Shaping a nanobody against a DUF4258 domain-containing protein

The starting design is a 119-residue nanobody, modelled with its three binding loops (CDR1 to CDR3) and some framework against a DUF4258 domain-containing protein from an Ignavibacteriales bacterium. Every structure and every shift in binding described here is a computed prediction, unchecked by experiment. Residues are numbered sequentially along each chain.

Target: MKTIYTDIFENNIRLTEERWQHIIEREEMIGQEIKIGETLALPDIIKRSNYDSEVYLYYKFYPSTPVTSKYLVVIAKITEDDAFILSSFFTDKIKSGETQWQQ

Starting design: EVQLLESGGGLVQPGGSLRLSCAASGRTSGLYYMAWFRQAPGKERELVSEIIDGEFTGYADSVKGRFTISRDNSKNTLYLQMNSLKPEDTAVYYCNADAVSGSDYYDYWGQGTLVTVSS

Predicted complex (target, then binder):
Amino acid sequence: MKTIYTDIFENNIRLTEERWQHIIEREEMIGQEIKIGETLALPDIIKRSNYDSEVYLYYKFYPSTPVTSKYLVVIAKITEDDAFILSSFFTDKIKSGETQWQQ
Amino acid sequence: EVQLLESGGGLVQPGGSLRLSCAASGRTSGLYYMAWFRQAPGKERELVSEIIDGEFTGYADSVKGRFTISRDNSKNTLYLQMNSLKPEDTAVYYCNADAVSGSDYYDYWGQGTLVTVSS
């Protein structure tokens, strides 16, 4: 277990050390733990996965990142009994599909 | 259970191209993440390219602009198009897929396919 974040809906979303090691295989994600927490707590938009109805993509726009202005995406699985981070990365776009939340 | 089977490796000259395939079978619903990793002799396995939720692609800096990952959901098959190949691309290439079921995380790996880039 690396940490537990609280999202905008007060879910406790766990990040494991193994998932963190997967995330930082992208070098620009090294040191971005705080942005992950901010994105879960105050997202701009939340989308549902096209592949798993319990998987959600939280987006937040950052005007300055290690690479340029980008969205940060945090992908989490949220079930009745558990919530945990699957991945996180910077992107230029918000995916198509069902919007679950918008600021 | 998911099984991953890679194919398409071989010997190619520098500047050449190869297309790798990874056929996924079994319980393939919920595969939100698929990727290619590679391992050169005496080196650690490294991420080459990934596709997330079928739309978001990522690439290692060393392959950007030369490699393209894609996924055909109708065939449950992951591809890696490798162009402008260099000797440093020589490695065993592994298909990887991640799935979740309930609260459990599952990580699947193929057996690997060898790519050799040599004149």

The binder's CDR2 lies across the target's strands and adjoining loops, with Phe56 touching the target's Leu57, Tyr59, Phe89, Thr91, Lys93 and Lys95. CDR1 meets the target's His22 and Leu86, while CDR3 reaches its Lys77, Asp82 and Phe84. Salt bridges join the binder's Glu50, Asp53 and Asp98 to the target's Arg26, Lys95 and Arg19, respectively. Each step changes the binder and is compared with the best design so far.

Problem: What happens with tyrosine in place of Glu55 and leucine in place of Phe56, both in CDR2?

Solution: Predicted affinity falls, and both changes are dropped. Glu55 had touched the target's Lys95 and hydrogen-bonded to its Ser96, beside the broad patch under Phe56. The variant cannot be placed reliably, so its contacts are unknown and neither change can be singled out.

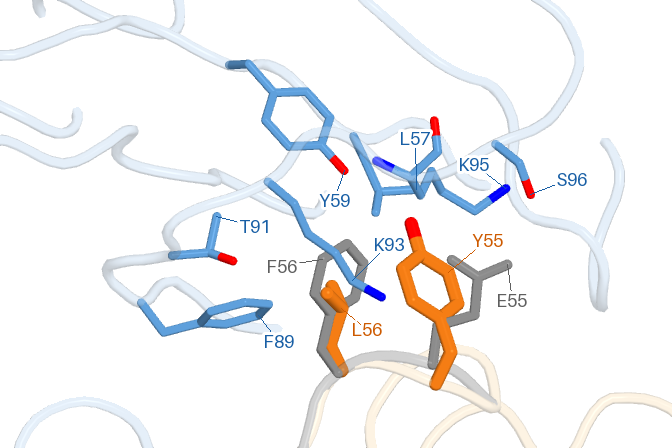
Tyrosine in place of Glu55 and leucine in place of Phe56, overlaid on the earlier pose near the target's Phe89, Lys95 and Ser96, with old side chains gray, new ones orange and target residues blue. In every panel, a dashed line is a polar contact in that particular model; a bond that most other predictions lack is treated as absent in the text.

Problem: How does methionine in place of Ile52, in CDR2, fare?

Solution: Predicted affinity falls, so isoleucine stays. It rests against the target's Phe89, whereas the methionine variant has no dependable pose. A long, flexible chain may fit here less well than a compact, branched one.

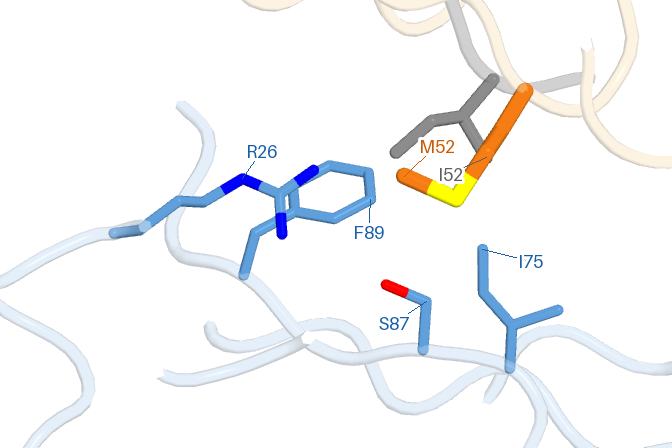
Methionine in place of Ile52, near the target's Ile75 and Phe89.

Problem: What about phenylalanine in place of Asp53, in CDR2?

Solution: Predicted affinity rises sharply, making this the best design so far. Aspartate had hydrogen-bonded to the target's Ser49 and Asn50 backbone and paired with its Lys95. The ring instead lies against the target's Tyr51, Val55 and Ile75, and covering this greasy surface probably outweighs the lost polar bonds. Elsewhere, the binder's Tyr32 gains a hydrogen bond to the target's Arg19, while its Glu55, Phe56 and Arg71 each lose a contact.

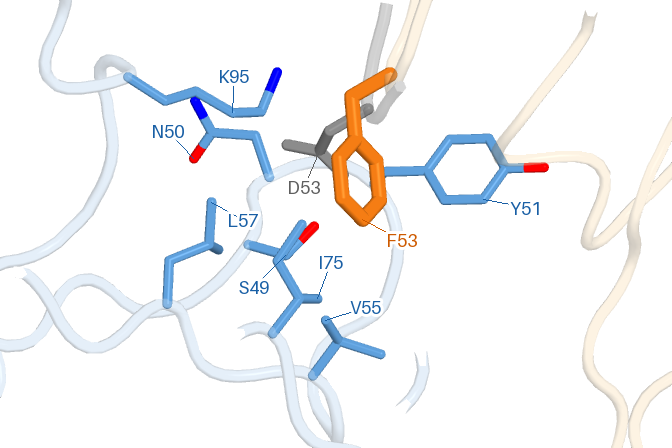
Phenylalanine in place of Asp53, among the target's Ser49, Tyr51, Val55, Ile75 and Lys95.

Problem: What follows from glycine in place of Leu31, in CDR1, with methionine in place of Phe56?

Solution: Predicted affinity falls steeply, and the pair is discarded. Leu31 had a backbone hydrogen bond to the target's Tyr51, and Phe56 covered the target's Leu57 and Phe89. No trustworthy pose emerges. A looser loop or the missing ring could be responsible.

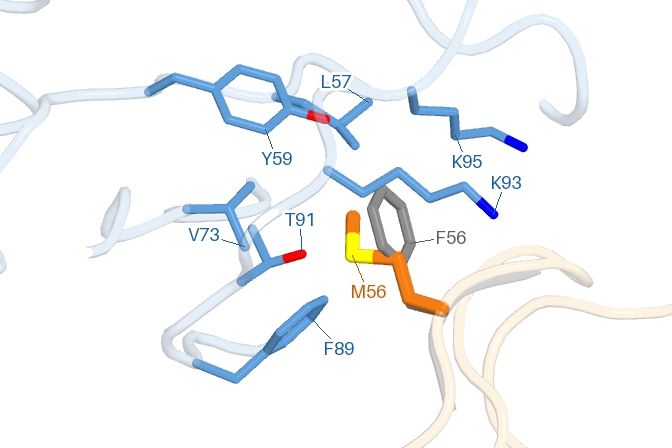
Methionine in place of Phe56, overlaid on the earlier pose near the target's Leu57, Phe89 and Lys95.

Problem: With Phe53 now beside it, how does methionine in place of Ile52 do?

Solution: Predicted affinity falls a long way, and Ile52 remains. Its contact with the target's Phe89 again gives way to an uncertain pose, suggesting that methionine is a poor fit with either neighbor.

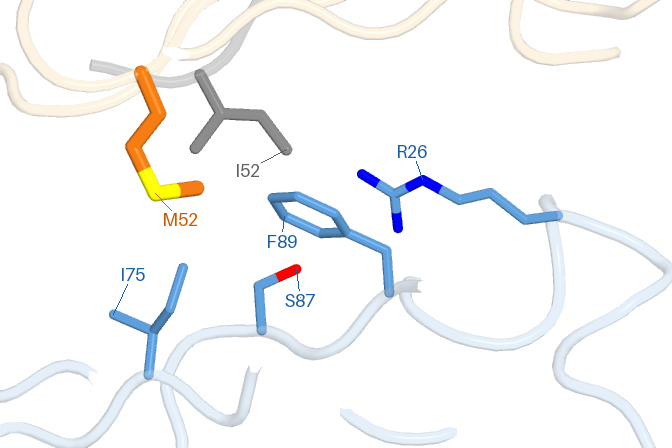
Methionine in place of Ile52, beside the target's Ser87 and Phe89.

Problem: What does aspartate in place of Leu31 do?

Solution: It brings a large fall in predicted affinity and is dropped. The backbone hydrogen bond to the target's Tyr51 fades to a glancing touch. The binder's Tyr32 gains a bond to the target's Leu86 backbone, but its framework Leu47 leaves the target's Glu25. A charge may be unwelcome at position 31.

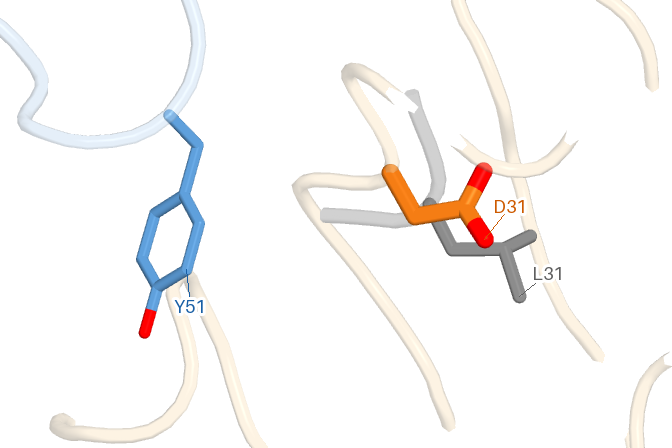
Aspartate in place of Leu31, next to the target's Tyr51.

Problem: How does threonine in place of Tyr32, in CDR1, compare?

Solution: Predicted affinity falls heavily, so tyrosine stays. It had hydrogen-bonded to the target's Arg19 and leaned on its Leu86. The variant's placement is unresolved, but threonine is plausibly too short to fill that space.

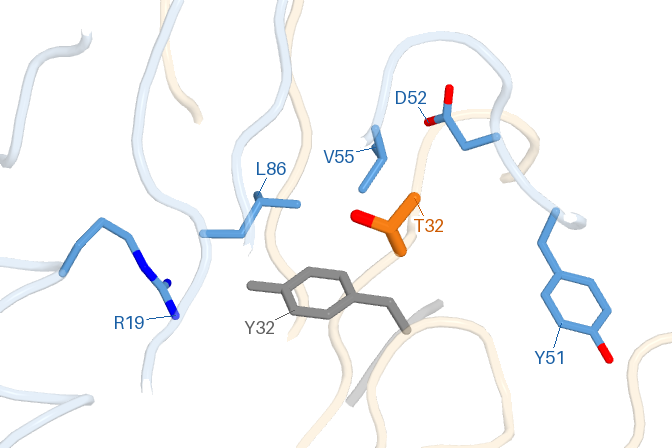
Threonine in place of Tyr32, near the target's Arg19, Tyr51 and Leu86.

Problem: What comes of asparagine in place of Ser101, in CDR3?

Solution: Predicted affinity falls far, and serine is retained. Serine only grazed the target's Lys77, and asparagine makes no lasting contact. The binder's Asp107 now sits near the target's Glu18, both negative, but these small differences hardly explain so large a loss.

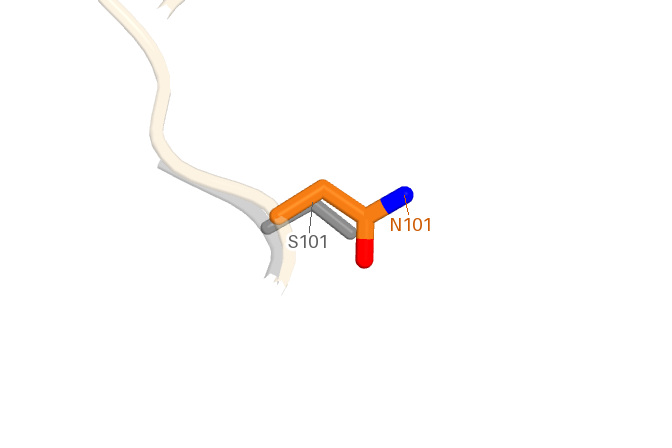
Asparagine in place of Ser101, with the earlier binder overlaid on the new pose and no target residue near enough to draw.

Problem: And phenylalanine in place of Leu31?

Solution: Predicted affinity holds about level, and leucine stays. The backbone bond to the target's Tyr51 disappears with nothing consistent replacing it, and the binder's Asp107 again approaches the target's Glu18. That bond therefore seems dispensable; hydrophobic bulk, which aspartate lacks, may matter more.

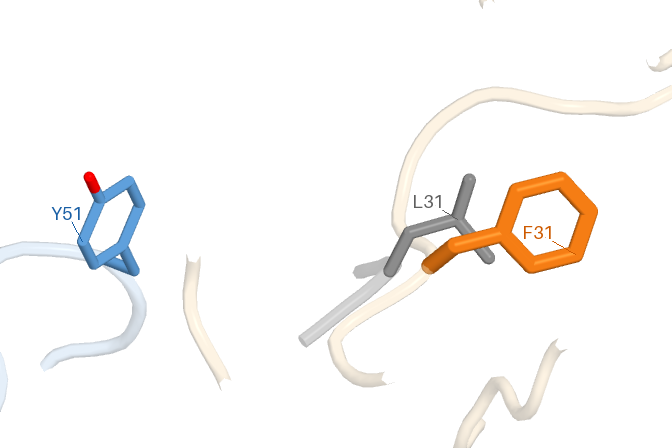
Phenylalanine in place of Leu31, by the target's Tyr51.

Problem: What is the effect of proline in place of Tyr33, in CDR1?

Solution: Predicted affinity falls sharply, and the change is rejected. Tyrosine had rested on the target's helical His22, and the variant finds no convincing pose. Proline removes the aromatic ring and constrains the backbone, either of which could hurt.

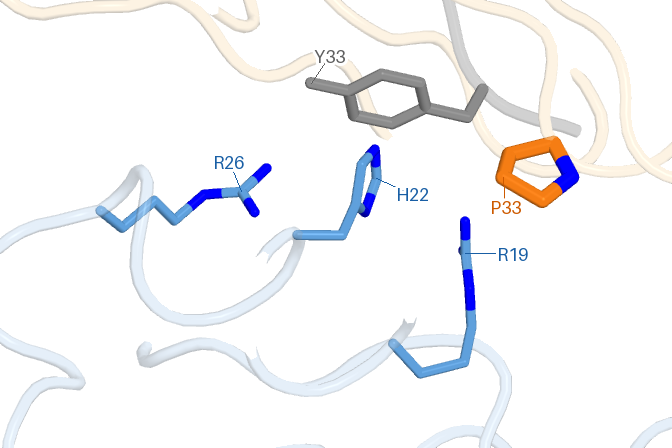
Proline in place of Tyr33, near the target's Arg19, His22 and Arg26.

Problem: What happens with tryptophan in place of Tyr32 and valine in place of Ile52?

Solution: Predicted affinity rises, and both changes carry forward. Tryptophan gives up the bond to the target's Arg19 but spans its Leu86 and Ser87, while valine keeps the contact with the target's Phe89. The binder's Phe53 reaches the target's Leu57, and its Gly102 backbone bonds to the target's Lys77. Against that, the binder's Val100 leaves the target's Phe84 and its Asp107 nears the target's Glu18. The broader ring may help, but the credit belongs to the pair.

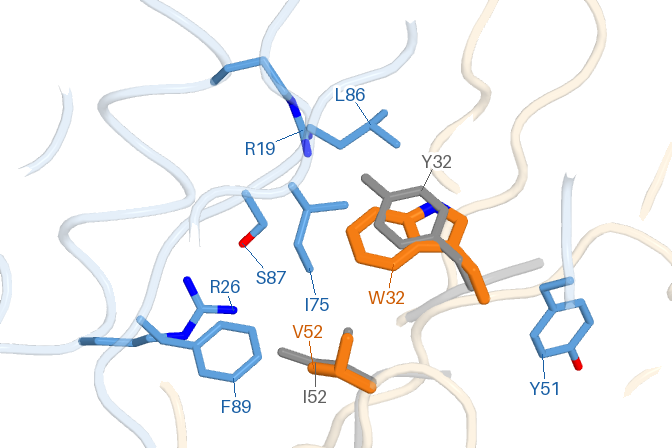
Tryptophan in place of Tyr32 and valine in place of Ile52, near the target's Leu86, Ser87 and Phe89.

Problem: How does valine in place of Ser103, in CDR3, turn out?

Solution: Predicted affinity falls greatly, so serine stays. Serine had brushed the target's Thr79, Asp82 and Phe84, whereas valine presses on that Asp82. Crowding a carboxylate with a group that cannot hydrogen-bond is probably costly.

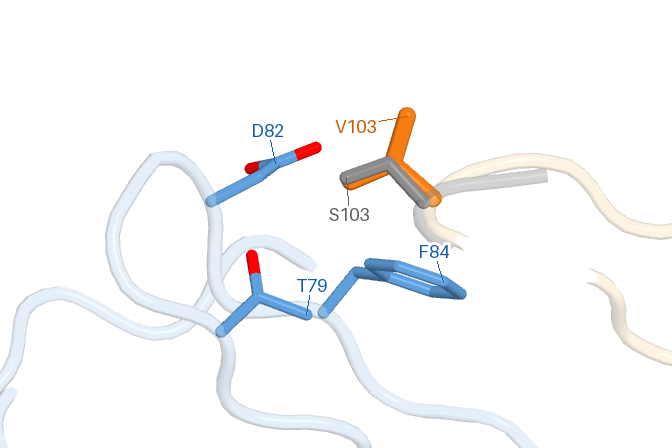
Valine in place of Ser103, beside the target's Thr79, Asp82 and Phe84.

Problem: What about valine in place of Asp107, also in CDR3?

Solution: Predicted affinity rises, and valine joins the best design so far. Aspartate had sat near the target's negative Glu18; valine just skims that residue and the target's Arg19. Relief of repulsion is the likely benefit, and the binder's Val100 also regains the target's Phe84.

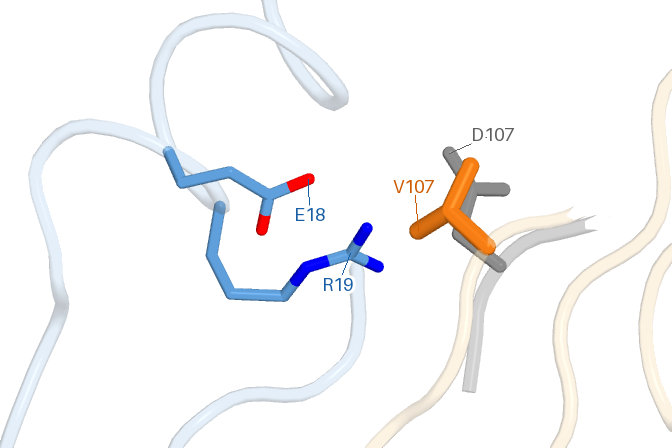
Valine in place of Asp107, near the target's Glu18 and Arg19.

Problem: What results from isoleucine in place of Val52 with glutamate in place of Asp98, in CDR3?

Solution: Predicted affinity barely moves, and neither change is kept. Isoleucine still meets the target's Phe89, and glutamate preserves the salt bridge to its Arg19, though the binder's Val100 slips off the target's Phe84. Both swaps conserve the chemistry, which probably explains the tie.

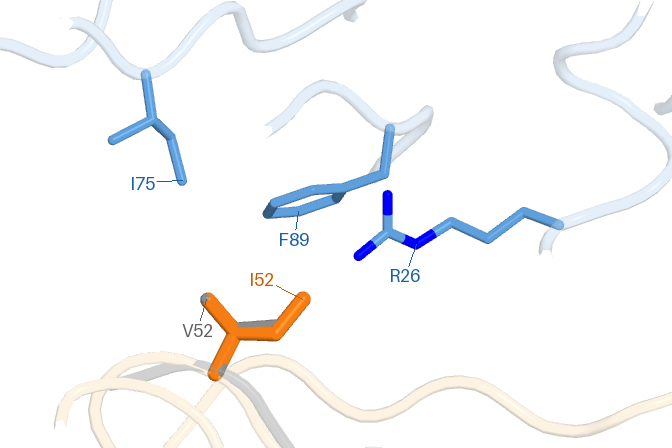
Isoleucine in place of Val52, near the target's Ile75 and Phe89.

Problem: How does threonine in place of Tyr33 fare?

Solution: A steep fall in predicted affinity leaves Tyr33 in place. Threonine does not hold the contact with the target's His22, which bonds to the binder's Glu50 instead, and packing weakens at the target's Arg26, Leu57 and Phe84. Taken with the proline result, this suggests that the ring itself matters.

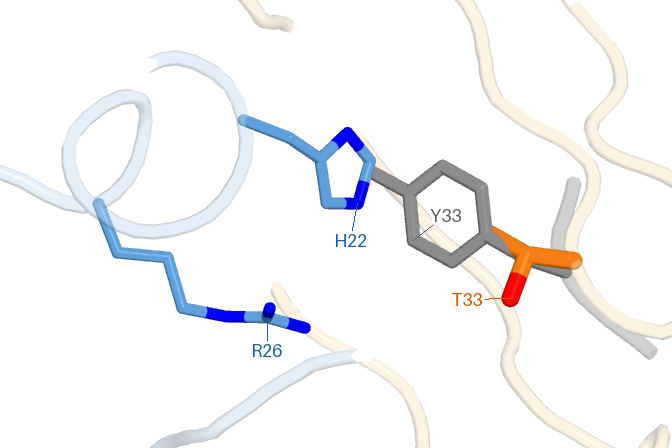
Threonine in place of Tyr33, near the target's His22 and Arg26.

Problem: What does phenylalanine in place of Glu55 do?

Solution: Predicted affinity rises, giving a new best design so far. Glutamate lay along the target's Lys93 and Lys95; phenylalanine keeps both and adds the target's Ile94. Lysine's long hydrocarbon stem can suit a flat ring. The earlier tyrosine here came with the loss of Phe56, so it does not contradict this.

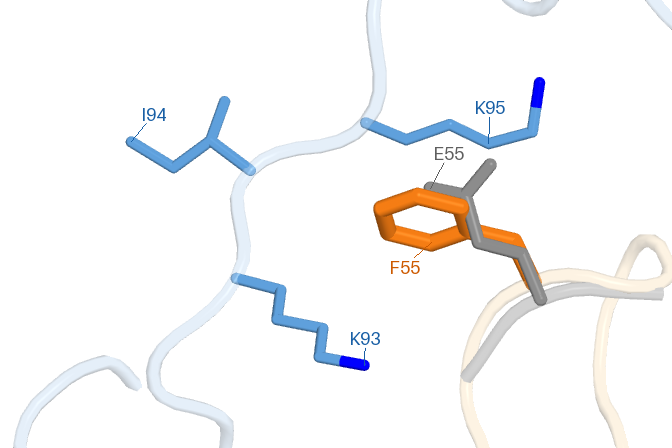
Phenylalanine in place of Glu55, against the target's Lys93, Ile94 and Lys95.

Problem: What follows from leucine in place of Phe55?

Solution: Predicted affinity falls markedly, and phenylalanine stays. Leucine touches the target's Leu57 and Lys95 but abandons its Lys93 and Ile94. The binder's Gly54 backbone gains a bond to the target's Lys95, yet Phe53 loses the target's Leu57 and Ile75, and Glu50 sits less snugly against the target's Arg26. Hydrophobicity alone appears insufficient here.

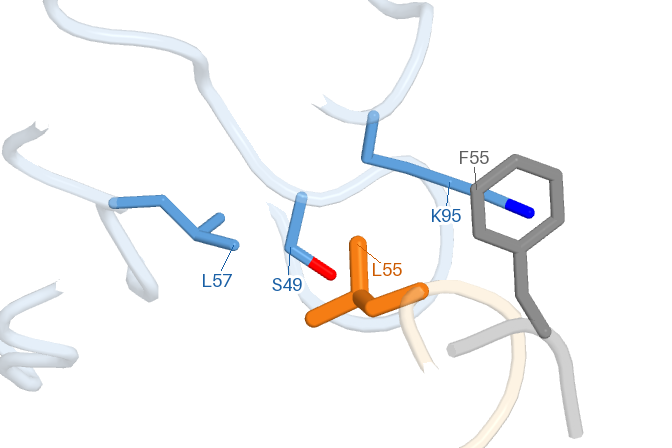
Leucine in place of Phe55, with the earlier binder overlaid on the new pose near the target's Ser49, Leu57 and Lys95.

The best design overall carries Trp32, Val52, Phe53, Phe55 and Val107. Its predicted affinity is far above that of the start, and its interface is modelled with confidence.

Final design: EVQLLESGGGLVQPGGSLRLSCAASGRTSGLWYMAWFRQAPGKERELVSEIVFGFFTGYADSVKGRFTISRDNSKNTLYLQMNSLKPEDTAVYYCNADAVSGSDYYVYWGQGTLVTVSS

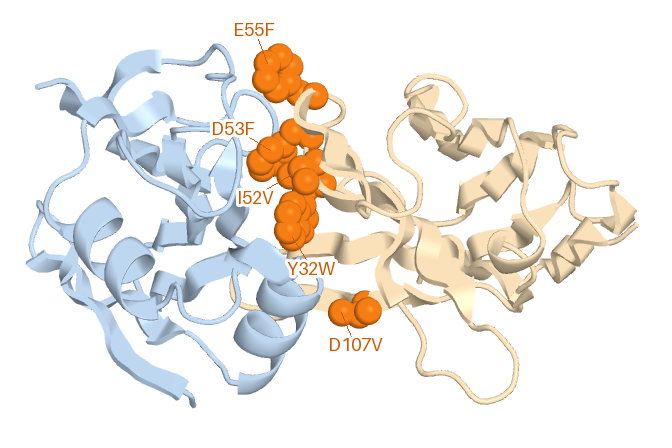
The final complex, with the target pale blue, the binder pale orange and the side chains that differ from the start as orange spheres.

The predictions favor an aromatic CDR2: binder Phe53 against the target's Tyr51, Leu57 and Ile75, and binder Phe55 along the target's Lys93 to Lys95. The binder's Phe56 covers the patch around the target's Phe89, though it was only ever replaced alongside another change. Position 52 suits valine or isoleucine. In CDR1, the predictions favor a hydrophobic residue at 31 and large rings at 32 and 33, facing the target's Leu86 and His22.

Around this core, the modelled interface keeps acids at binder positions 50 and 98 for the target's Arg26 and Arg19, valine at 100 for the target's Phe84 and Leu86, and serines at 101 and 103, the latter bonding to the target's Asp82. The predictions weigh against methionine at 52, aspartate at 31, smaller replacements for the rings at 32, 33 and 55, a greasy group against the target's Asp82, and a negative charge at 107 beside the target's Glu18.